# Mutating a Minibinder Against a *Floricoccus* Protein

The target was a phosphoribosyltransferase domain-containing protein from *Floricoccus*.

Target sequence: MTCILCSKFINYQLKFTDIIFLRKIENRVCQKCLASFTKISDVHCKRCFKSGTKETCSDCKNWLKKGEEVKHQAIYKYDEAMREYFKMYKFVGHYQLRQVFAQEIKKVINTYKSYTVIPIPVSPERLEERGFCQVTAILEWCDIPYIQVFTKKDSEDQSRKNKVDRLEIEGLFSIVEGYELPTKVLLFDDIYTTGATINQARQILKKEGIKEIKSLSIAR

Starting binder: MEEPKRVFREIYRVLRPIFRKFRLSKKIQDRVLDNLGILLGEVFGDPRVEKAIDVEVPPEPRRELRRL

Predicted starting complex, target first:
């Protein structure tokens, strides 16, 4: 059997019975490919895991000025290897790549005892184009339970969004009405860049009365 | 890559009504389609087959849910 990233042979003996009995075929990434992804070291921003400093990074300083206390963890640096992975997974649509980081994601999420995982949604338009949600597909492969409390509005509802002009792009999330919300939330997204998406979701949950909100991404 | 993709599409066309009739969960459907992609990669001896299938035939259960 071959590595799903580099196509080189893996010393894994695939049995025909594995396929017939619908066994989960795991460990499909070779160690060389896994080693090409750089985990964030202990030299990182304590608020958002940005690599390269133990001090509060400039992004988090800006969020603090806006009254947002960032409590975000990330696993990997968003470097060239990670950009190539996300290009293949999200843009090209290689669905099998949802399994690549499963072991590390499960390990990290297991440290958030009593937290309910809430994924950042994909727009209905991108879901139609891609054919899957990149965030929930990963959680489902990992057998990590989650609830979907956010929707991303279609562009067809732009007239209604004009009533909240100061949150134009970031105001595209809404909460499903009548949902009993958890007390401890772990927001999950694939990539954390400036934190705009995560902090918008946090603000919405804070307005609903949730006080314990943390976030996790694969890359920062 | 046309032959493996054609074979996948033909098998998938047969599987879709079975998935619906027996109301198989998304997890089971994903497992069946994942394993089919692996099998076709082995049968055709080409490691690029699984990627080509993923690009050509995105996960059906999610697309069906969206159309409703």
């Amino acid at each position: 059997m071959t590595c799903i990233l580099c196509s080189k042979f893996i010393n894994y003996q695939l049995k025909f019975t594995d396929i017939i009995f619908l066994r989960k075929i795991e460990n499909r990434v070779c160690q060389k490919c896994l080693a090409s992804f750089t985990k964030i070291s202990d030299v990182h921003c304590k608020r958002c895991f940005k690599s390269g400093t133990k001090e509060t990074c400039s992004d988090c300083k800006n969020w603090l000025k806006k009254g947002e206390e960032v409590k975000h963890q990330a696993i990997y640096k968003y470097d060239e290897a990670m950009r190539e992975y996300f290009k293949m997974y999200k843009f090209v649509g290689h669905y099998q790549l949802r399994q690549v980081f499963a072991q590390e994601i499960k390990k990290v999420i297991n440290t958030y005892k009593s937290y309910t995982v809430i994924p950042i949604p994909v727009s209905p338009e991108r879901l139609e184009e891609r054919g899957f949600c990149q965030v929930t597909a990963i959680l489902e492969w990992c057998d990590i339970p989650y609830i979907q409390v956010f929707t991303k509005k279609d562009s067809e509802d732009q007239s209604r969004k004009n009533k909240v002009d100061r949150l134009e792009i970031e105001g595209l999330f809404s909460i499903v009405e009548g949902y009993e919300l958890p007390t401890k939330v772990l927001l999950f997204d694939d990539i954390y860049t400036t934190g705009a998406t995560i902090n918008q979701a946090r603000q919405i949950l804070k307005k609903e009365g949730i006080k314990e909100i943390k976030s996790l991404s694969i890359a920062r | 890559m046309e032959e493996p993709k054609r074979v996948f599409r033909e098998i998938y066309r047969v599987l879709r009504p079975i998935f619906r009739k027996f109301r198989l969960s998304k997890k089971i459907q994903d497992r069946v389609l994942d394993n089919l992609g692996i099998l076709l990669g082995e049968v055709f001896g080409d490691p690029r087959v699984e990627k080509a299938i993923d690009v050509e035939v995105p996960p059906e259960p999610r697309r069906e849910l969206r159309r409703l």

All structures and binding outcomes here are computer predictions, not measurements.

## Candidate 1: Lys51→Arg

Given Lys51→Arg, the binder was predicted to bind the target worse. Lysine, in the binder's third helix, had rested against target His94; arginine kept that contact and also reached Met88. The added contact did not explain the decline, though the broad, charged guanidinium group may have suited this spot poorly.

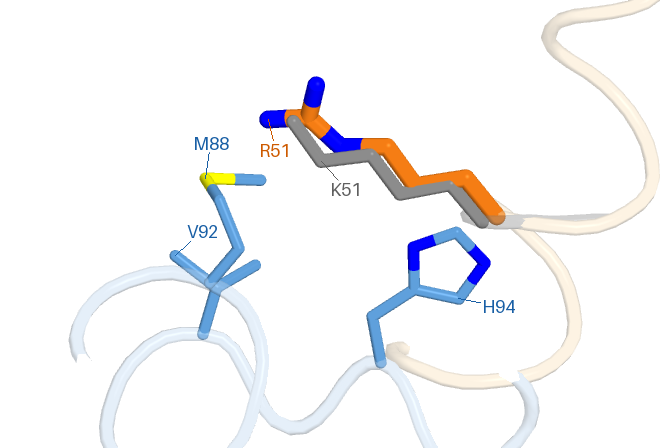
Lys51→Arg near target Met88, Val92 and His94, with the old side chain gray, the new one orange and target residues blue. These views use one predicted model apiece and draw its polar contacts as dashes; only those that persist from model to model count as bonds in the text.

## Candidate 2: Val55→Thr

For Val55→Thr, the model expected binding to rise. Threonine preserved this third-helix position's packing against target Val92 and added His94. It has valine's branched shape but carries a hydroxyl, which perhaps suited the polar histidine. Binder Arg62 also settled against target Tyr95, while binder Pro59 left Tyr95 and Phe132. This candidate became the parent sequence.

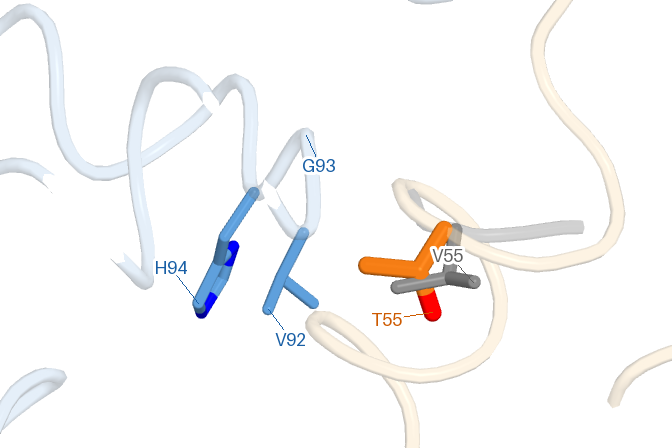
Val55→Thr beside target Val92, Gly93 and His94.

## Candidate 3: Asp30→Tyr and Arg63→Ser

Modeling suggested that, upon Asp30→Tyr and Arg63→Ser, the binder lost much of its affinity. Asp30, in the second helix, had hydrogen-bonded to and packed against target Tyr95, which tyrosine only grazed. Serine gave up Arg63's faint contact with target Gly131, and binder Lys26 lost its salt bridge to target Glu140. Removing Asp30's like charge near Glu140 evidently did not compensate, although neither mutation could be blamed alone.

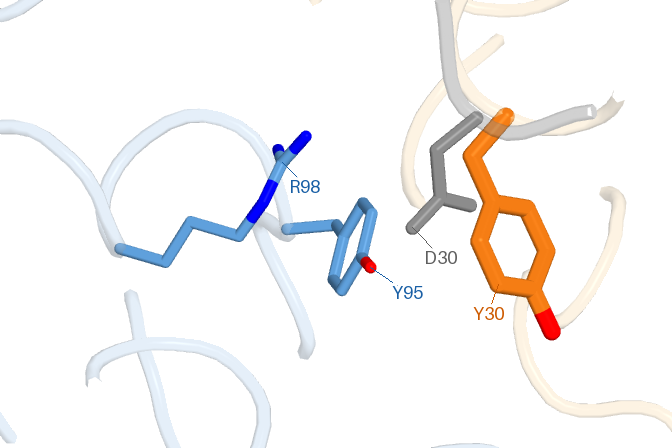
Asp30→Tyr with target Tyr95 and Arg98.

## Candidate 4: Lys26→Tyr

Placed in the parent sequence, Lys26→Tyr appeared strongly unfavorable to predicted binding. This second-helix lysine had donated a hydrogen bond to target Tyr95 and formed a salt bridge with Glu140. Tyrosine made no lasting contact, suggesting that the site needed a flexible, positively charged side chain.

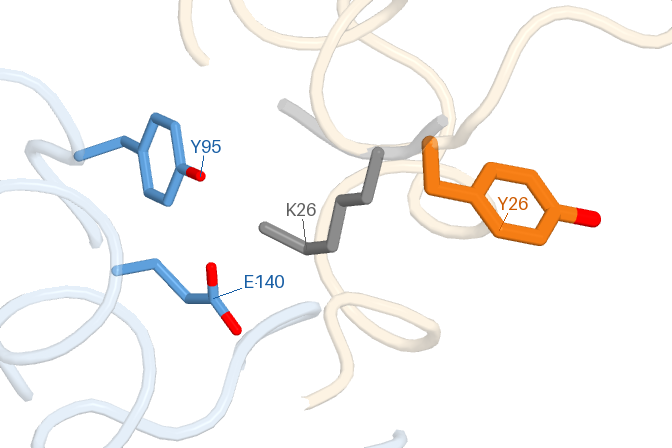
Lys26→Tyr near target Tyr95 and Glu140.

## Candidate 5: Asp34→Asn and Glu42→Gln

With Asp34→Asn and Glu42→Gln, the binder was expected to bind far worse. Both mutations neutralized acids in the second helix. Asp34 had hydrogen-bonded to target Gln96 and paired with Arg98, whereas asparagine bonded to Arg28 instead. Glu42 had only brushed target Met1 and Leu14; glutamine packed against Gln13 and Leu14 and bonded to the latter's backbone. The binder shifted, and its Pro47 left target Thr2 and Ser7. The lost salt bridge was a plausible but unisolated cause.

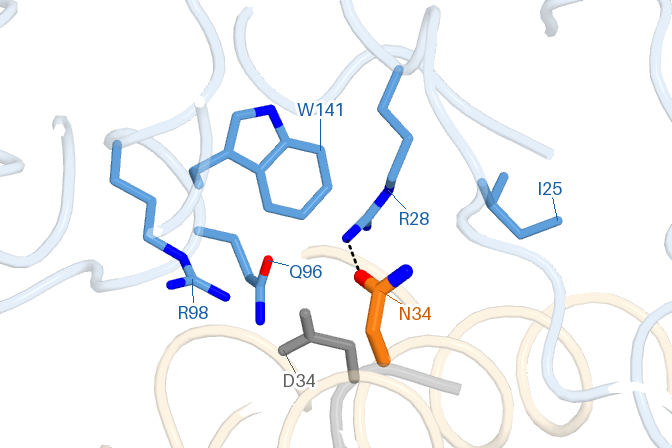
Asp34→Asn among target Ile25, Arg28, Gln96, Arg98 and Trp141.

## Candidate 6: Arg31→Trp and Leu68→Asn

For Arg31→Trp with Leu68→Asn, the model expected binding to fall sharply, and it could not place the binder reliably. Arg31, in the second helix, had lain along target Leu22, Arg23 and Lys24, hydrogen-bonding to the Leu22 backbone. Terminal Leu68 had no persistent contact, so the rigid, bulky tryptophan was the likelier culprit, though it was not tested alone.

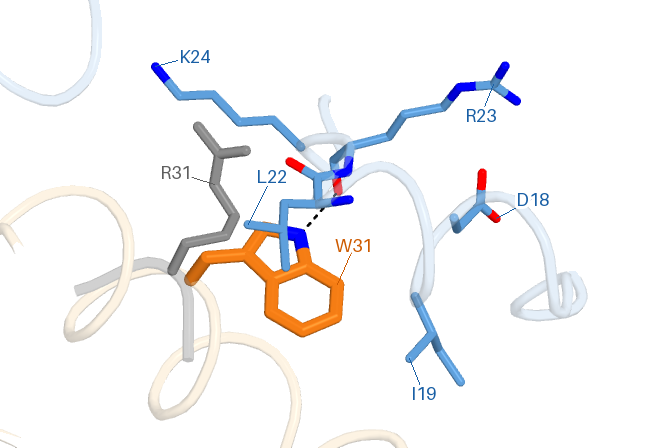
Arg31→Trp near target Asp18, Ile19, Leu22, Arg23 and Lys24.

## Candidate 7: Gly41→Gln

Modeling suggested that Gly41→Gln gained the binder affinity. Glycine had offered the target nothing from this second-helix position, whereas glutamine reached far enough to hydrogen-bond to target Thr2. Binder Leu39 also gained packing against target Ile19, although binder Arg62 lost Phe132. Replacing glycine may additionally have steadied the helix. The mutation joined the parent sequence.

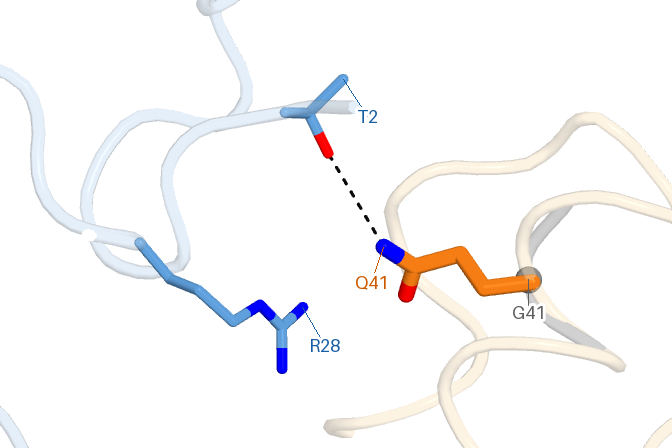
Gly41→Gln with target Thr2 and Arg28.

## Candidate 8: Lys21→Ala

In the parent sequence, Lys21→Ala seemed inconsequential for predicted binding. Neither residue engaged the target from this position in the first helix, which probably explained the tolerance. Binder Leu39 lost its contact with target Ile19 at no evident cost. Lys21 was retained.

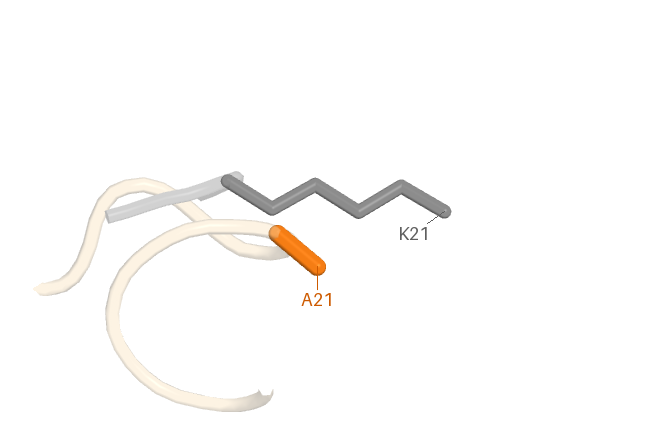
Lys21→Ala, with no target residue close enough to draw.

## Candidate 9: Gly37→Leu

Given Gly37→Leu, the binder was predicted to bind about as before. Leucine packed against target Gln96 from a second-helix position where glycine had made no stable contact. A hydrocarbon laid against a polar amide may simply have offered little reward. The mutation was not carried forward.

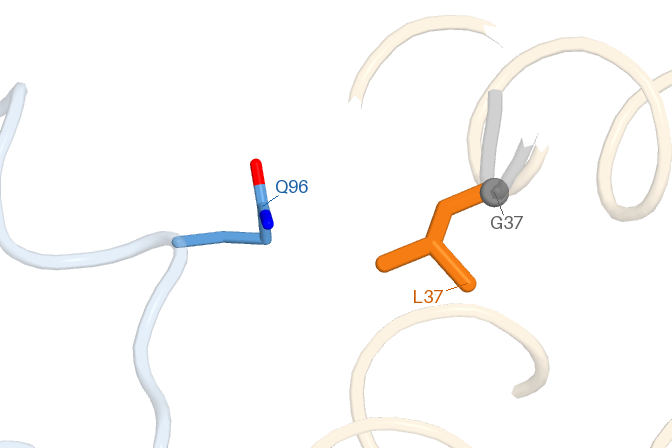
Gly37→Leu beside target Gln96.

## Candidate 10: Arg31→Asp and Asp34→Tyr

For Arg31→Asp with Asp34→Tyr, the model expected a steep fall in binding and found no dependable arrangement of the complex. Aspartate would have relieved Arg31's like-charge approach to target Lys24, but was probably too short to reproduce its packing and could not donate its backbone hydrogen bond. Tyrosine lacked Asp34's charge for pairing with target Arg98. Either change could have been responsible.

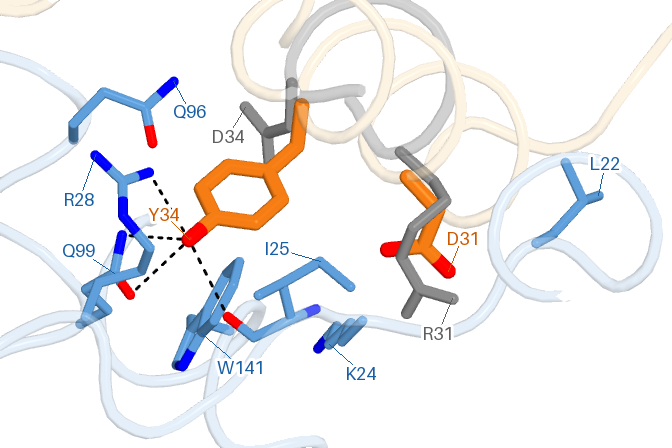
Arg31→Asp and Asp34→Tyr among target Leu22, Lys24, Ile25, Arg28, Gln96, Gln99 and Trp141.

## Candidate 11: Val32→Ile and Pro58→Met

Upon Val32→Ile and Pro58→Met, the modeled binder gained affinity. Isoleucine, in the second helix, packed against target Leu22 as valine had, with slightly more hydrophobic bulk. Neither residue at position 58 held a target contact, but removing proline may have regularized the third helix: there, binder Thr55 gained target Gly93, and binder Arg62 met Gly131 and bonded to the Arg130 backbone. The credit could not be divided, and both mutations entered the parent sequence.

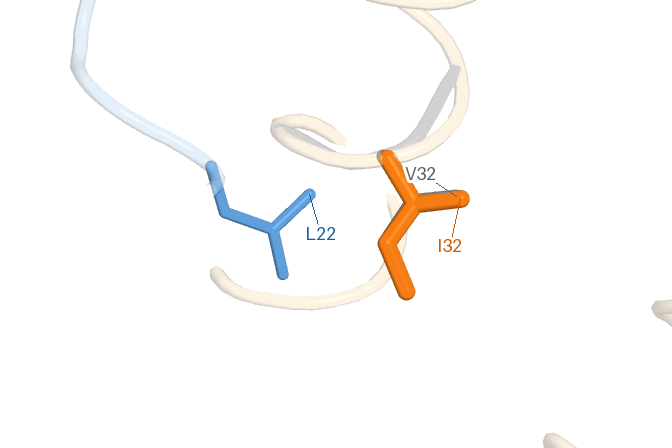
Val32→Ile against target Leu22.

## Candidate 12: Ile38→Glu

Introduced into the parent sequence, Ile38→Glu appeared highly unfavorable to predicted binding, leaving no trustworthy placement of the binder. This second-helix isoleucine had nestled against target Leu14, Ile25 and Arg28. Despite the nearby arginine, a carboxylate was probably too costly to bury among the hydrophobic side chains.

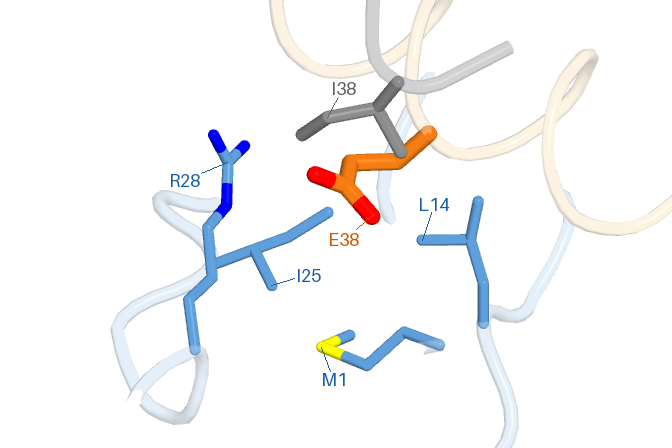
Ile38→Glu among target Met1, Leu14, Ile25 and Arg28.

## Candidate 13: Ile32→Arg

With Ile32→Arg, the binder was expected to bind much worse. Arginine still touched target Leu22, but contacts elsewhere disappeared: binder Asn35 with the target Arg23 backbone, binder Leu39 with target Ile19, and binder Pro47 with target Thr2. A long, charged residue in place of a compact hydrophobic one may have unsettled the helix's seating.

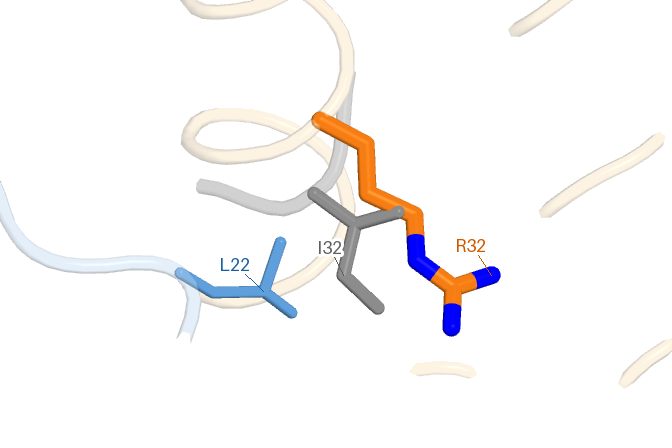
Ile32→Arg against target Leu22.

## Candidate 14: Pro59→Leu

For Pro59→Leu, the model expected binding to hold. Proline, in the third helix, had packed against target Arg130, while leucine only skimmed Glu129 and Arg130. Binder Arg62 lost its bond to the Arg130 backbone, and binder Arg63 its salt bridge to target Glu128. These contacts were perhaps dispensable, or offset by a more regular helix. Pro59 stayed.

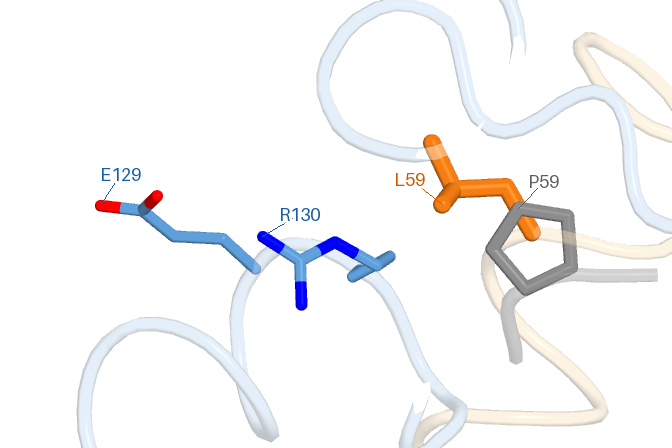
Pro59→Leu near target Glu129 and Arg130.

## Candidate 15: Ile38→Gln and Lys51→Glu

Modeling suggested a large loss of affinity upon Ile38→Gln and Lys51→Glu. Glutamine kept target Leu14 and hydrogen-bonded to Arg28, but surrendered isoleucine's packing against Ile25 and Arg28. Glutamate still rested against target His94 despite the reversed charge. Poorer hydrophobic packing at position 38 would fit candidate 12, though the charge reversal may also have contributed.

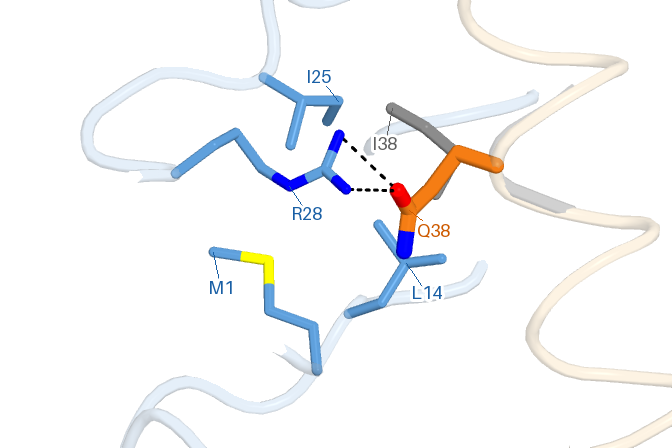
Ile38→Gln among target Met1, Leu14, Ile25 and Arg28.

## Candidate 16: Ile38→Val and Glu50→Gln

In the parent sequence, Ile38→Val with Glu50→Gln seemed very unfavorable to predicted binding. Valine retained isoleucine's partners, but glutamine lost third-helix Glu50's salt bridge to target Arg28 and its packing against Gln96. The binder moved, breaking the hydrogen bond from its Asp34 to Gln96. The missing charge, the smaller hydrophobic side chain, or both could have been at fault.

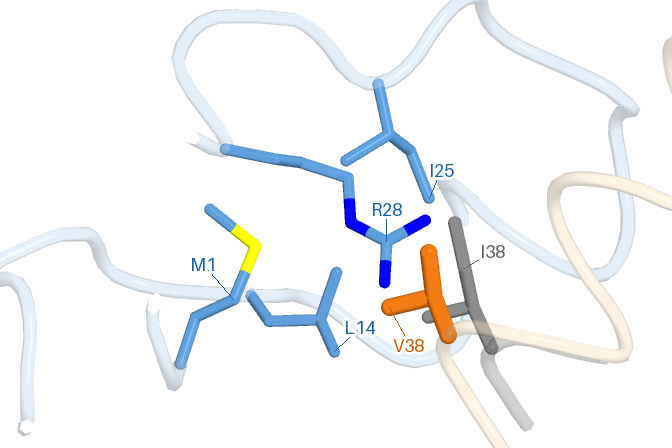
Ile38→Val among target Met1, Leu14, Ile25 and Arg28.

## Candidate 17: Lys51→Leu

Given Lys51→Leu, the binder was predicted to bind essentially no differently, and lysine stayed. Leucine kept target His94 and added Met88, just as arginine had in an earlier parent sequence. Positive charge therefore seemed unnecessary here, and reaching Met88 brought no evident benefit.

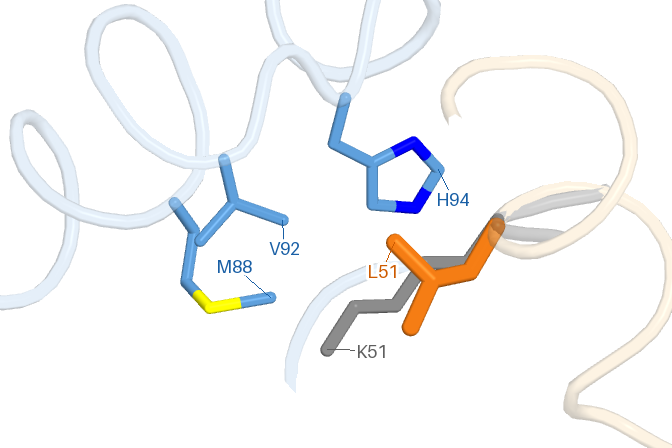
Lys51→Leu near target Met88, Val92 and His94.

## The resulting design

The best design was candidate 11, carrying Val32→Ile, Gly41→Gln, Val55→Thr and Pro58→Met. It was predicted to bind far better than the starting binder, with a confidently modeled interface.

Final binder: MEEPKRVFREIYRVLRPIFRKFRLSKKIQDRILDNLGILLQEVFGDPRVEKAIDTEVMPEPRRELRRL

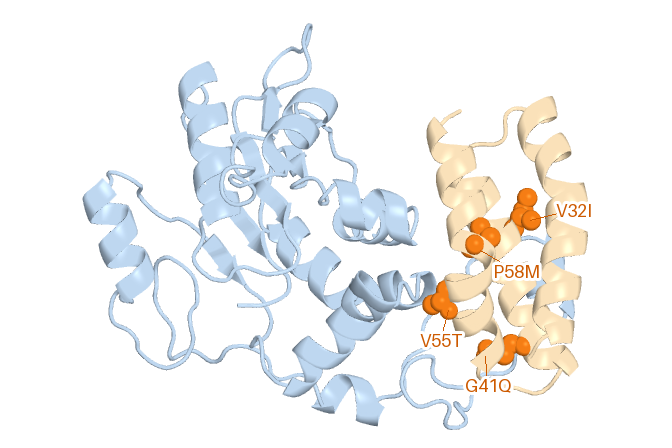
The final complex, with the target pale blue, the binder pale orange and side chains differing from the start as orange spheres.

## What the predictions favored

The binder's second helix carried much of the interface. Single mutations supported lysine at position 26 for target Tyr95 and Glu140, a compact hydrophobic residue at 32 against Leu22, and isoleucine at 38 against Leu14, Ile25 and Arg28. Glutamine was favored over glycine at 41, although its bond to Thr2 was not a steady feature of the final complex.

Paired mutations argued, less conclusively, for keeping binder Asp30 for target Tyr95, Arg31 for the Leu22 backbone, and the acids Asp34 and Glu50 for Arg98 and Arg28, respectively. In the third helix, the predictions favored small, polar threonine at 55 beside target Val92, and accepted methionine at 58 alongside Ile32. Binder Arg62, Arg63, Arg66 and Arg67 lined the target's Leu127–Phe132 stretch, though their individual worth was untested.

The predictions discouraged charged residues at the hydrophobic positions 32 and 38, tyrosine at 26, arginine at 51, and combinations that removed the acids facing target arginines. Added contact alone, as with leucine at 37 or 51, earned no predicted gain.